# Redesigning a minibinder for a Nocardia phage tail fiber protein

The target was a phage tail fiber protein from Nocardia, possibly a single domain of it.

Target sequence: MSIIVPKTQQILAQAYANINAPTGMFLAIHNADPGQSGTPSTEAPSTNGYARKPVTWNPVPAGSGTATAQQVNMTVPAGAWTYAALWDAATGGNMIDRVAIGNSTFQTPSTLLVTPSFTIS

Starting minibinder: MSDDEELSDEEFDRRARGTFNLDIINLNPDPDGRPRPRRIPVPPPERRPLPPWARRRRRRNARRRLRAAR

Predicted starting complex, target first:
């Protein structure tokens, strides 16, 4: 059982979704861990139509500790993309968060449908 | 055990970390030429440092606690 009650979970999840509002967050793909400092050198090159994509978070439902975002359509070049990250700008900026993504090497440029989420537990 | 009144700074930090996840579908065709979506597995989240917003919130909470203790 969680020590944090559902209302507080809702508040914390909504706070995550509101980071850098109203500008918001931008989803990026990386070929290695960008690290806690958020190095952009691991980010996918701007080829084959790759660009960071804005993330639109849905309102967090009452009593829920989970924020979900609208699905993002993202084009990536061929490569071994092993991390995704959220940034506070479409280019440059500061990294907000990162997550490893699994066992995929993309043999050709690909279109990804990405649905971000964040859960307080 | 119960509510926010008993939450230590350490417990708050643990909860504030949360878990960022993605669900990813690759729309690229299979190597045999048949198009079909493939779900990309995302490993379980690893332990992470506090995000910047949580660090700012933690500092504000600490200042409020110090003032209340005066």
């Amino acid at each position: 059982m969680s020590i944090i009650v559902p209302k507080t979970q809702q508040i914390l999840a909504q706070a995550y979704a509101n980071i850098n509002a109203p500008t918001g967050m931008f989803l990026a793909i990386h070929n290695a861990d960008p690290g806690q400092s958020g190095t952009p050198s691991t980010e996918a090159p701007s080829t084959n139509g790759y660009a960071r994509k804005p993330v639109t978070w849905n309102p967090v439902p009452a009593g829920s500790g989970t924020a979900t975002a609208q699905q993002v359509n993202m084009t990536v070049p061929a490569g071994a993309w092993t991390y995704a990250a959220l940034w506070d700008a479409a280019t440059g900026g500061n990294m907000i968060d990162r997550v490893a993504i699994g066992n995929s090497t993309f043999q050709t440029p690909s279109t990804l449908l990405v649905t971000p989420s964040f859960t307080i537990s | 055990m119960s509510d926010d009144e008993e939450l230590s700074d350490e417990e708050f930090d643990r909860r504030a970390r949360g878990t960022f996840n993605l669900d990813i579908i690759n729309l690229n065709p299979d190597p045999d030429g048949r198009p079909r979506p493939r779900r990309i597995p995302v490993p379980p989240p690893e332990r992470r440092p506090l995000p910047p917003w949580a660090r700012r919130r933690r500092r504000r909470n600490a200042r409020r606690r110090l003032r209340a203790a005066r």

All structures and effects described here were computed, and none was measured in an experiment.

## The binder's first helix and strand

The first mutant, E11L, left predicted binding unchanged. The swap replaced an acid in the binder's first helix with a hydrophobic side chain, but neither version could be placed reliably on the target. The starting design remained the running best.

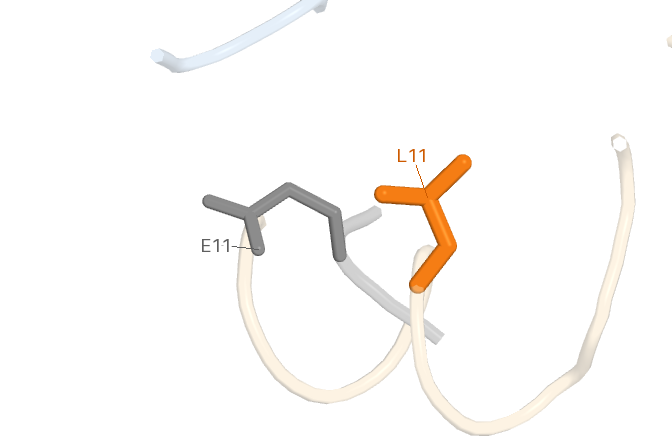
E11L, with the old binder laid onto the new pose, the old side chain gray and the new one orange; target residues, blue in close-ups, are too distant to appear. These views use one predicted model apiece and draw its polar contacts as dashes; the discussion ignores those that don't recur across predictions.

N21G also made no appreciable difference to the prediction. Glycine removed an amide side chain from the binder's strand, the binding geometry stayed uncertain, and the swap was set aside.

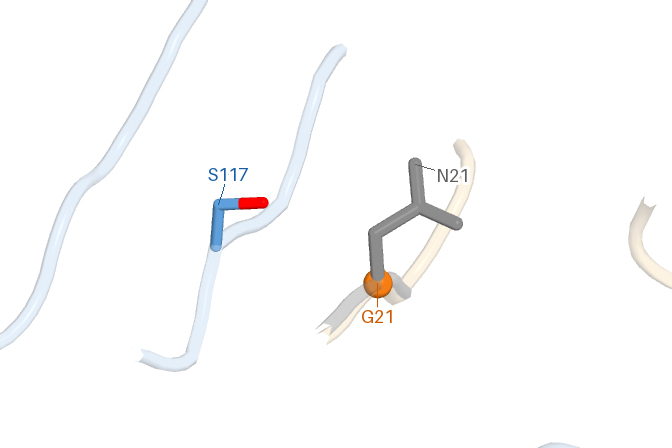
N21G beside target S117.

T19L+N21P+I24P+P41R came out behind in the prediction, again without a reliable pose. Proline lacks the backbone NH used in strand pairing, so two prolines in the binder's strand may have been costly, although no swap was tested separately.

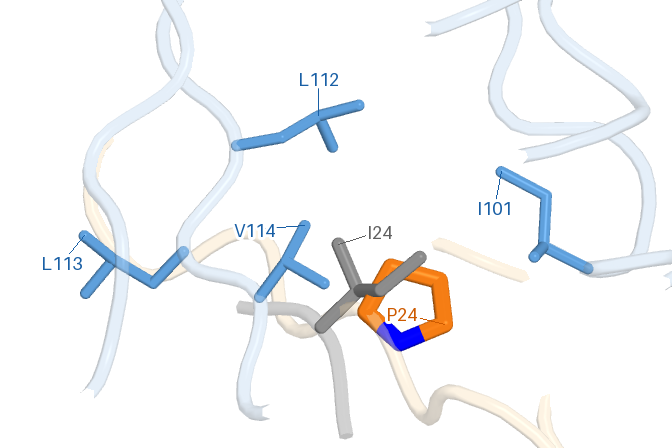
I24P with target I101, L112, L113 and V114.

## The binder's helices

R58L improved predicted binding and became the running best. The binder now took a defined position on the target, yet its new leucine, in the second helix, made no consistent contact. Removing a charge from this arginine-rich stretch may have helped indirectly, but the contacts did not explain the gain.

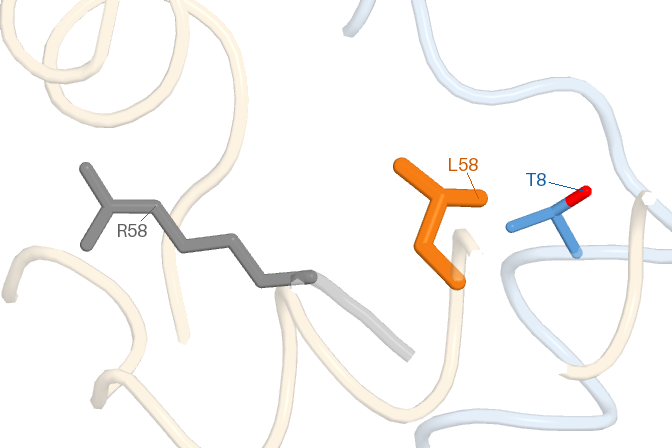
R58L and target T8, with the old binder laid onto the new pose.

With N61A, predicted binding was unchanged. The binder's asparagine had grazed target I11, and the alanine grazed target A15. Binder R48, L50 and P51 gained contacts with target Y83, Q36 and M95, respectively, without net benefit, so the swap was dropped.

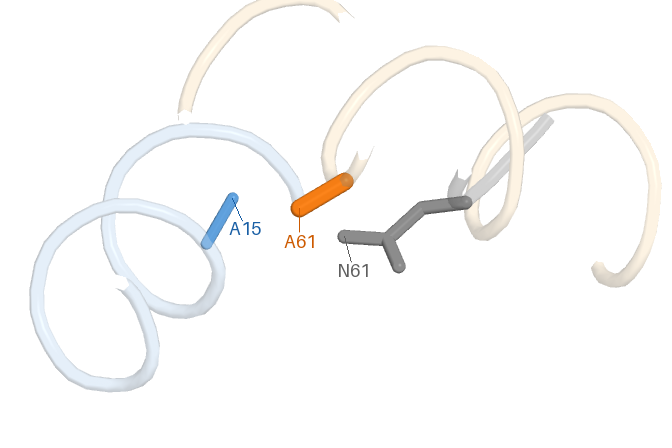
N61A and target A15, with the old binder laid onto the new pose.

W53L+R57W finished level with the running best in the calculation and was not kept. Binder W53 had rested against target I19, whereas leucine there met target I96. Binder position 57, previously without a lasting contact, now set its tryptophan against target N18 and I19 and hydrogen-bonded to the A15 backbone. One ring may simply have taken over from the other.

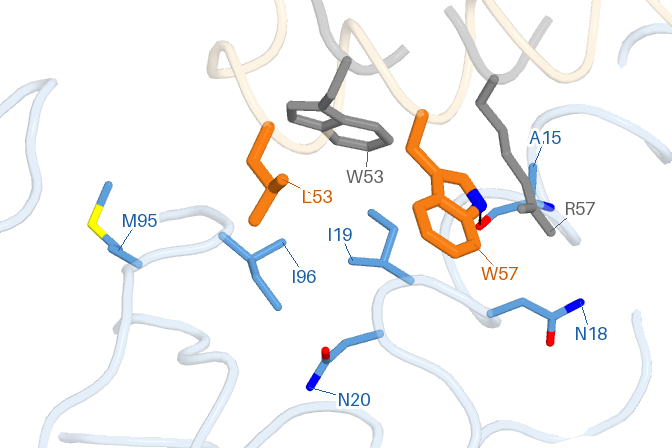
W53L+R57W near target A15, N18, I19 and I96, with the old binder laid onto the new pose.

The calculation disfavored F12L+L58K. Neither original residue had held a consistent target contact, yet the mutant lost its defined pose. Lysine restored a positive charge at binder position 58, plausibly undoing the benefit of R58L, but losing the aromatic ring in the first helix could also have mattered.

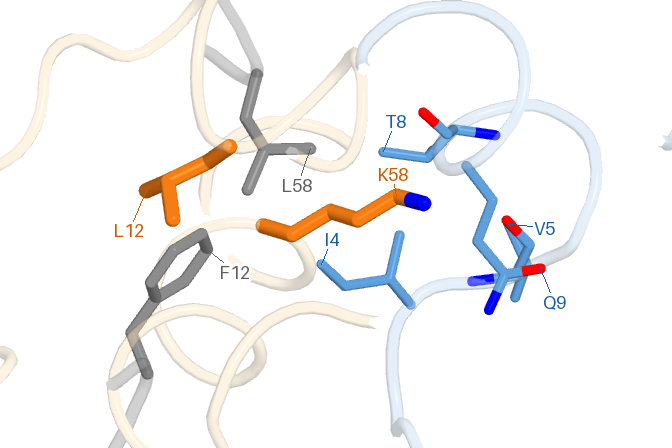
F12L+L58K laid onto the earlier design's pose, near target I4, V5, T8 and Q9.

## The paired strands and flanking loops

T19V+N21G came out far ahead in the prediction and joined R58L in the running best. Before and after the swaps, binder positions 19 and 21 formed backbone hydrogen bonds with target T119 and S117, as neighboring strands do in a β-sheet. The new contacts lay elsewhere: binder V42 met target I101, and binder P51 met target M95 and I96. The binder may therefore have settled more snugly against these hydrophobic side chains. N21G had been neutral in the starting design, but T19V was never tested alone, so the gain belonged to the pair.

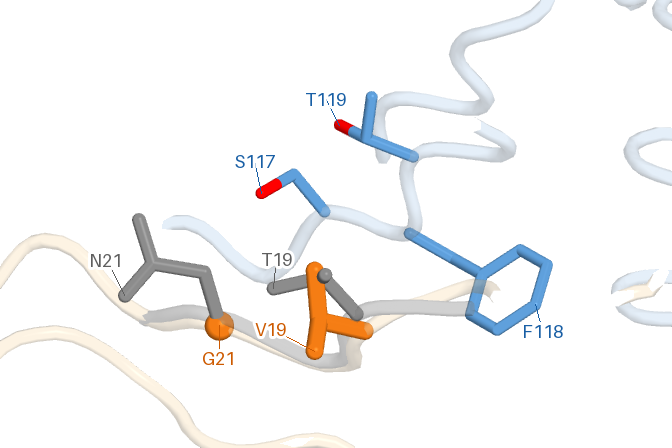
T19V+N21G opposite target S117, F118 and T119.

D3E+R17E+D23E+D30G was favored by the calculation, and all four swaps were carried forward. Binder E17 kept the backbone pairing with target S121 and added another hydrogen bond to it through the binder backbone. Binder E23 preserved the pairing with target T115, binder E3 brushed target I4, and position 30 still had no regular partner. Meanwhile, binder N28 lost its contacts with target P109, S110 and T111. The extra hydrogen bond may have contributed, but no single swap could be credited.

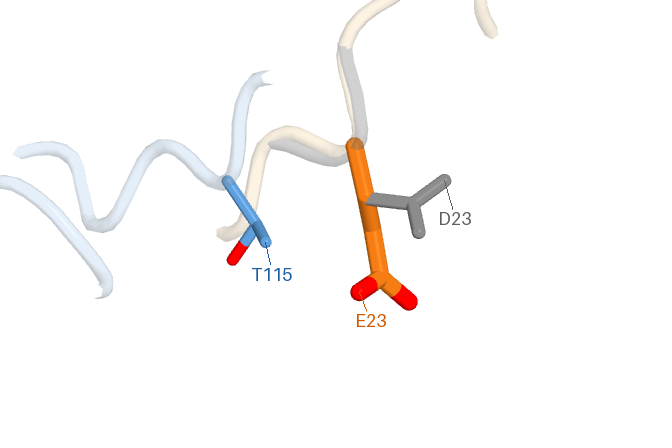
D23E opposite target T115.

## The second helix and the strand's backbone pairing

L58M left predicted binding where it was, and leucine stayed. In the running best, binder L58 now lay against A15, Y16 and I19 of the target helix. Methionine retained the latter two contacts, suggesting that either hydrophobic side chain suited this patch. Nearby, binder A54 gained contact with target I19, while binder W53 lost a hydrogen bond to the target M95 backbone.

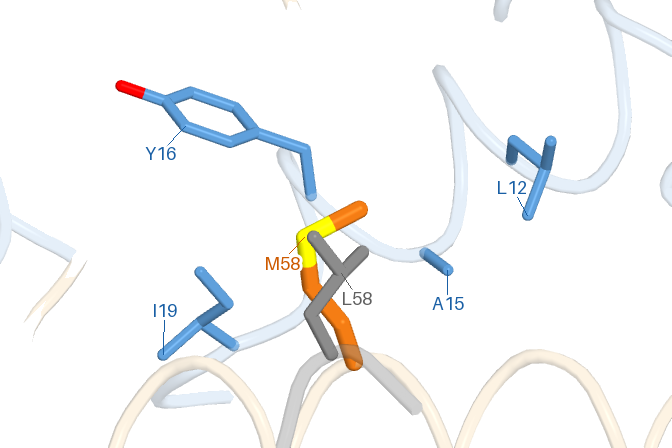
L58M among target L12, A15, Y16 and I19.

E17R+G21N+N61S+R65L was neither favored nor disfavored by the calculation and was not adopted. Backbone pairing with target S121 and S117 survived both reversions, though the extra bond to S121 disappeared. Binder S61 lost the asparagine's hydrogen bonds to the backbone of target A15 and N18, while binder L65 added contact with target A15. Gains may have offset losses, but glycine at binder position 21 was evidently dispensable in this combination.

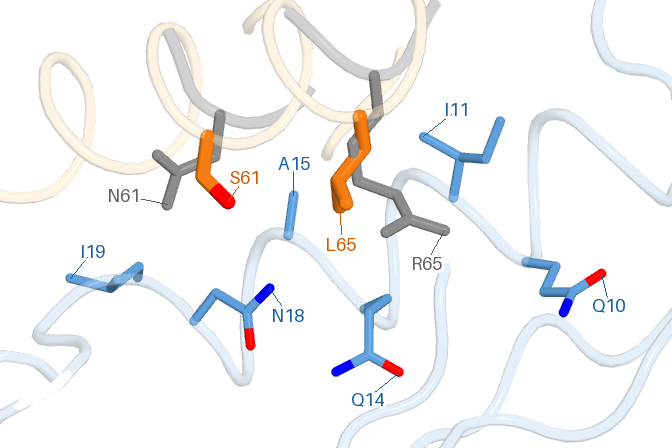
N61S+R65L beside target I11, Q14, A15 and N18.

The reversion E23D had no clear effect on predicted binding, so glutamate remained. Both acids paired with target T115 through the backbone, which probably explained why side-chain length mattered little. Binder R48 lost its salt bridge to target D33, while binder P43 and A54 gained contacts.

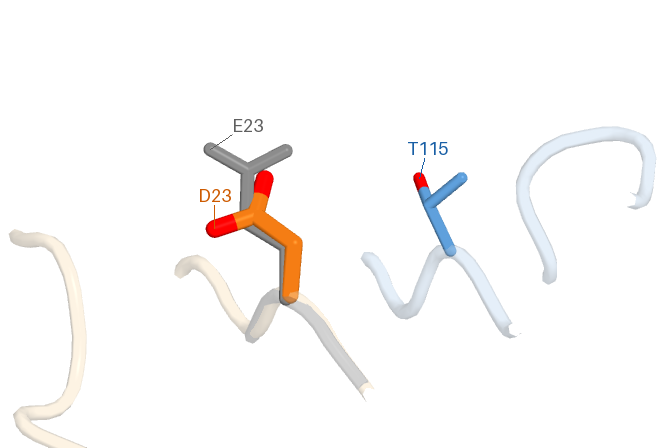
E23D opposite target T115.

Predicted binding was likewise unchanged by V19Y, and valine was retained. Tyrosine preserved the backbone bond to target T119 and also leaned against target S121. Binder position 19 thus appeared to have room for a ring without profiting from it.

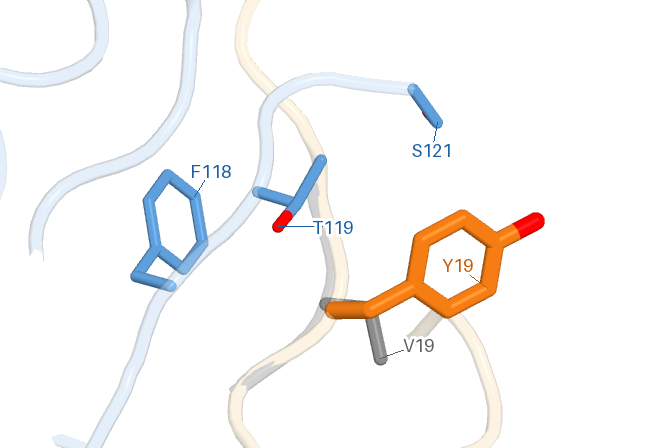
V19Y with target F118, T119 and S121.

## Side-chain packing along the target's strands and helix

L22V+V42Q+N61L+R65Y tied with the running best in the prediction and was set aside. Shortening binder L22 preserved contact with target V99 and V114 but gave up A84 and P116. Binder Q42 added a hydrogen bond to the target G102 backbone, and binder Y65 added one to target N18. Binder L61 exchanged hydrogen bonds for packing against target N18 and I19. These additions may have masked a cost of the smaller valine.

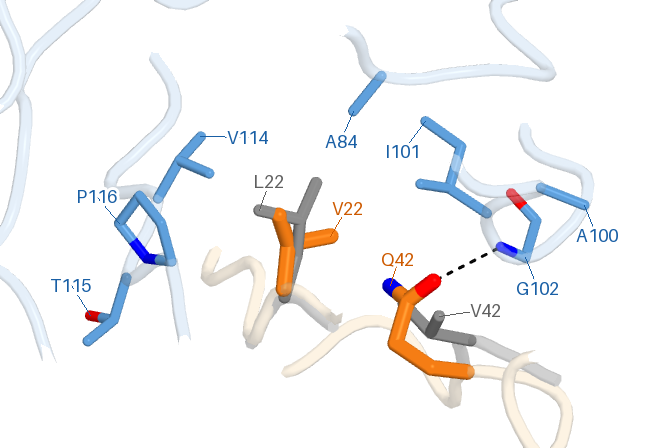
L22V+V42Q near target A84, I101, G102, V114 and P116.

G18A+F20W+E23K+A54P sharply reduced predicted binding, and the mutant could no longer be placed reliably. In the running best, binder F20 had nestled against target L86, D97, R98 and V99, where tryptophan may have been too bulky. Binder A54 had touched target I96, and proline could have distorted the binder helix there. The other swaps added a methyl group close to target residues 118–121 and reversed a charge opposite target T115. Any of the four could have contributed.

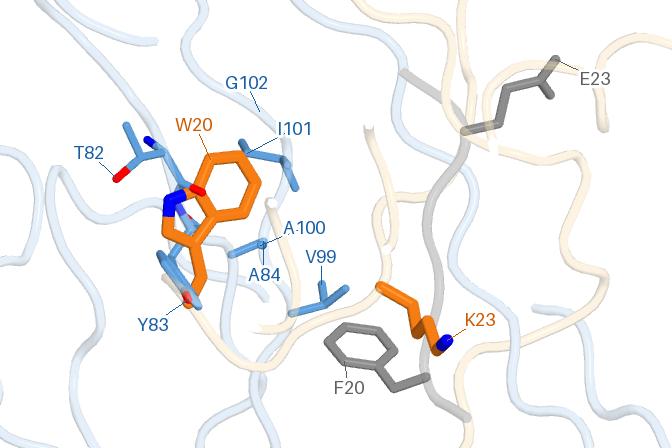
F20W+E23K laid onto the earlier design's pose, near target Y83, A84, V99 and I101.

N28D+R65L produced no net change in predicted binding and was not kept. Unlike the asparagine it replaced, binder D28 hydrogen-bonded to target S110 and the T111 backbone. Binder L65 kept the arginine's contacts with target I11 and Q14 and added A15. The contacts did not explain why these additions brought no benefit.

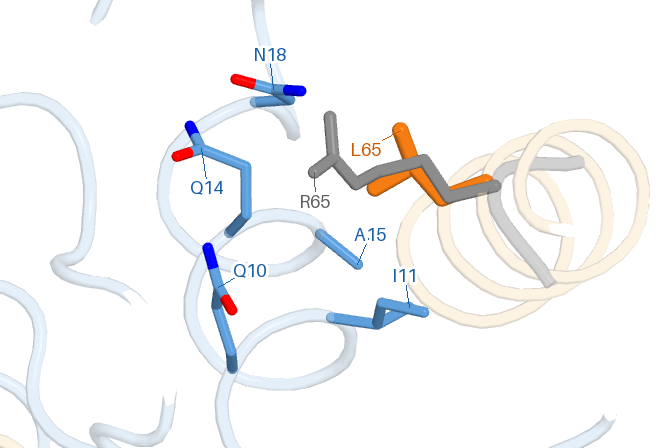
R65L beside target I11, Q14 and A15.

## The whole interface

The best design overall was D3E+R17E+T19V+N21G+D23E+D30G+R58L. It came out far ahead of the start in the prediction, with a confidently modelled interface.

Final sequence: MSEDEELSDEEFDRRAEGVFGLEIINLNPGPDGRPRPRRIPVPPPERRPLPPWARRRLRRNARRRLRAAR

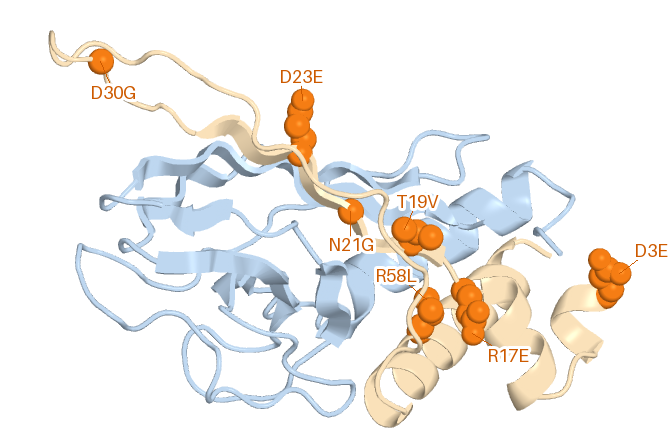
The final complex, with the target pale blue, the binder pale orange and side chains that differ from the start as orange spheres.

The predictions favored a binder that paired a strand with the target's last strand. Binder positions 17, 19, 21, 23, 25 and 27 made backbone hydrogen bonds to target S121, T119, S117, T115, L113 and T111, respectively, and the first four each tolerated more than one side chain. Between them, hydrophobic binder residues F20, L22 and I24 covered a target surface including A84, L86, V99, I101, L112 and V114.

The favored design also packed a loop and helix against the target. Binder I40, V42 and P43 covered target F106 and I101, and binder R48 formed a salt bridge with target D33. Nonpolar binder residues L50, P51, W53, A54 and L58 met the patch around target Y16, I19, M95 and I96. At binder position 58, the site of the only single swap that helped, the calculation preferred leucine to arginine and accepted methionine equally well.

Extra contacts at binder positions 28 and 65 earned nothing in the combinations tried. Judging only from mutants with several swaps, the predictions argued against prolines within the paired strand or at position 54, a return to positive charge at 58, and larger residues at 18 and 20 combined with a charge reversal at 23.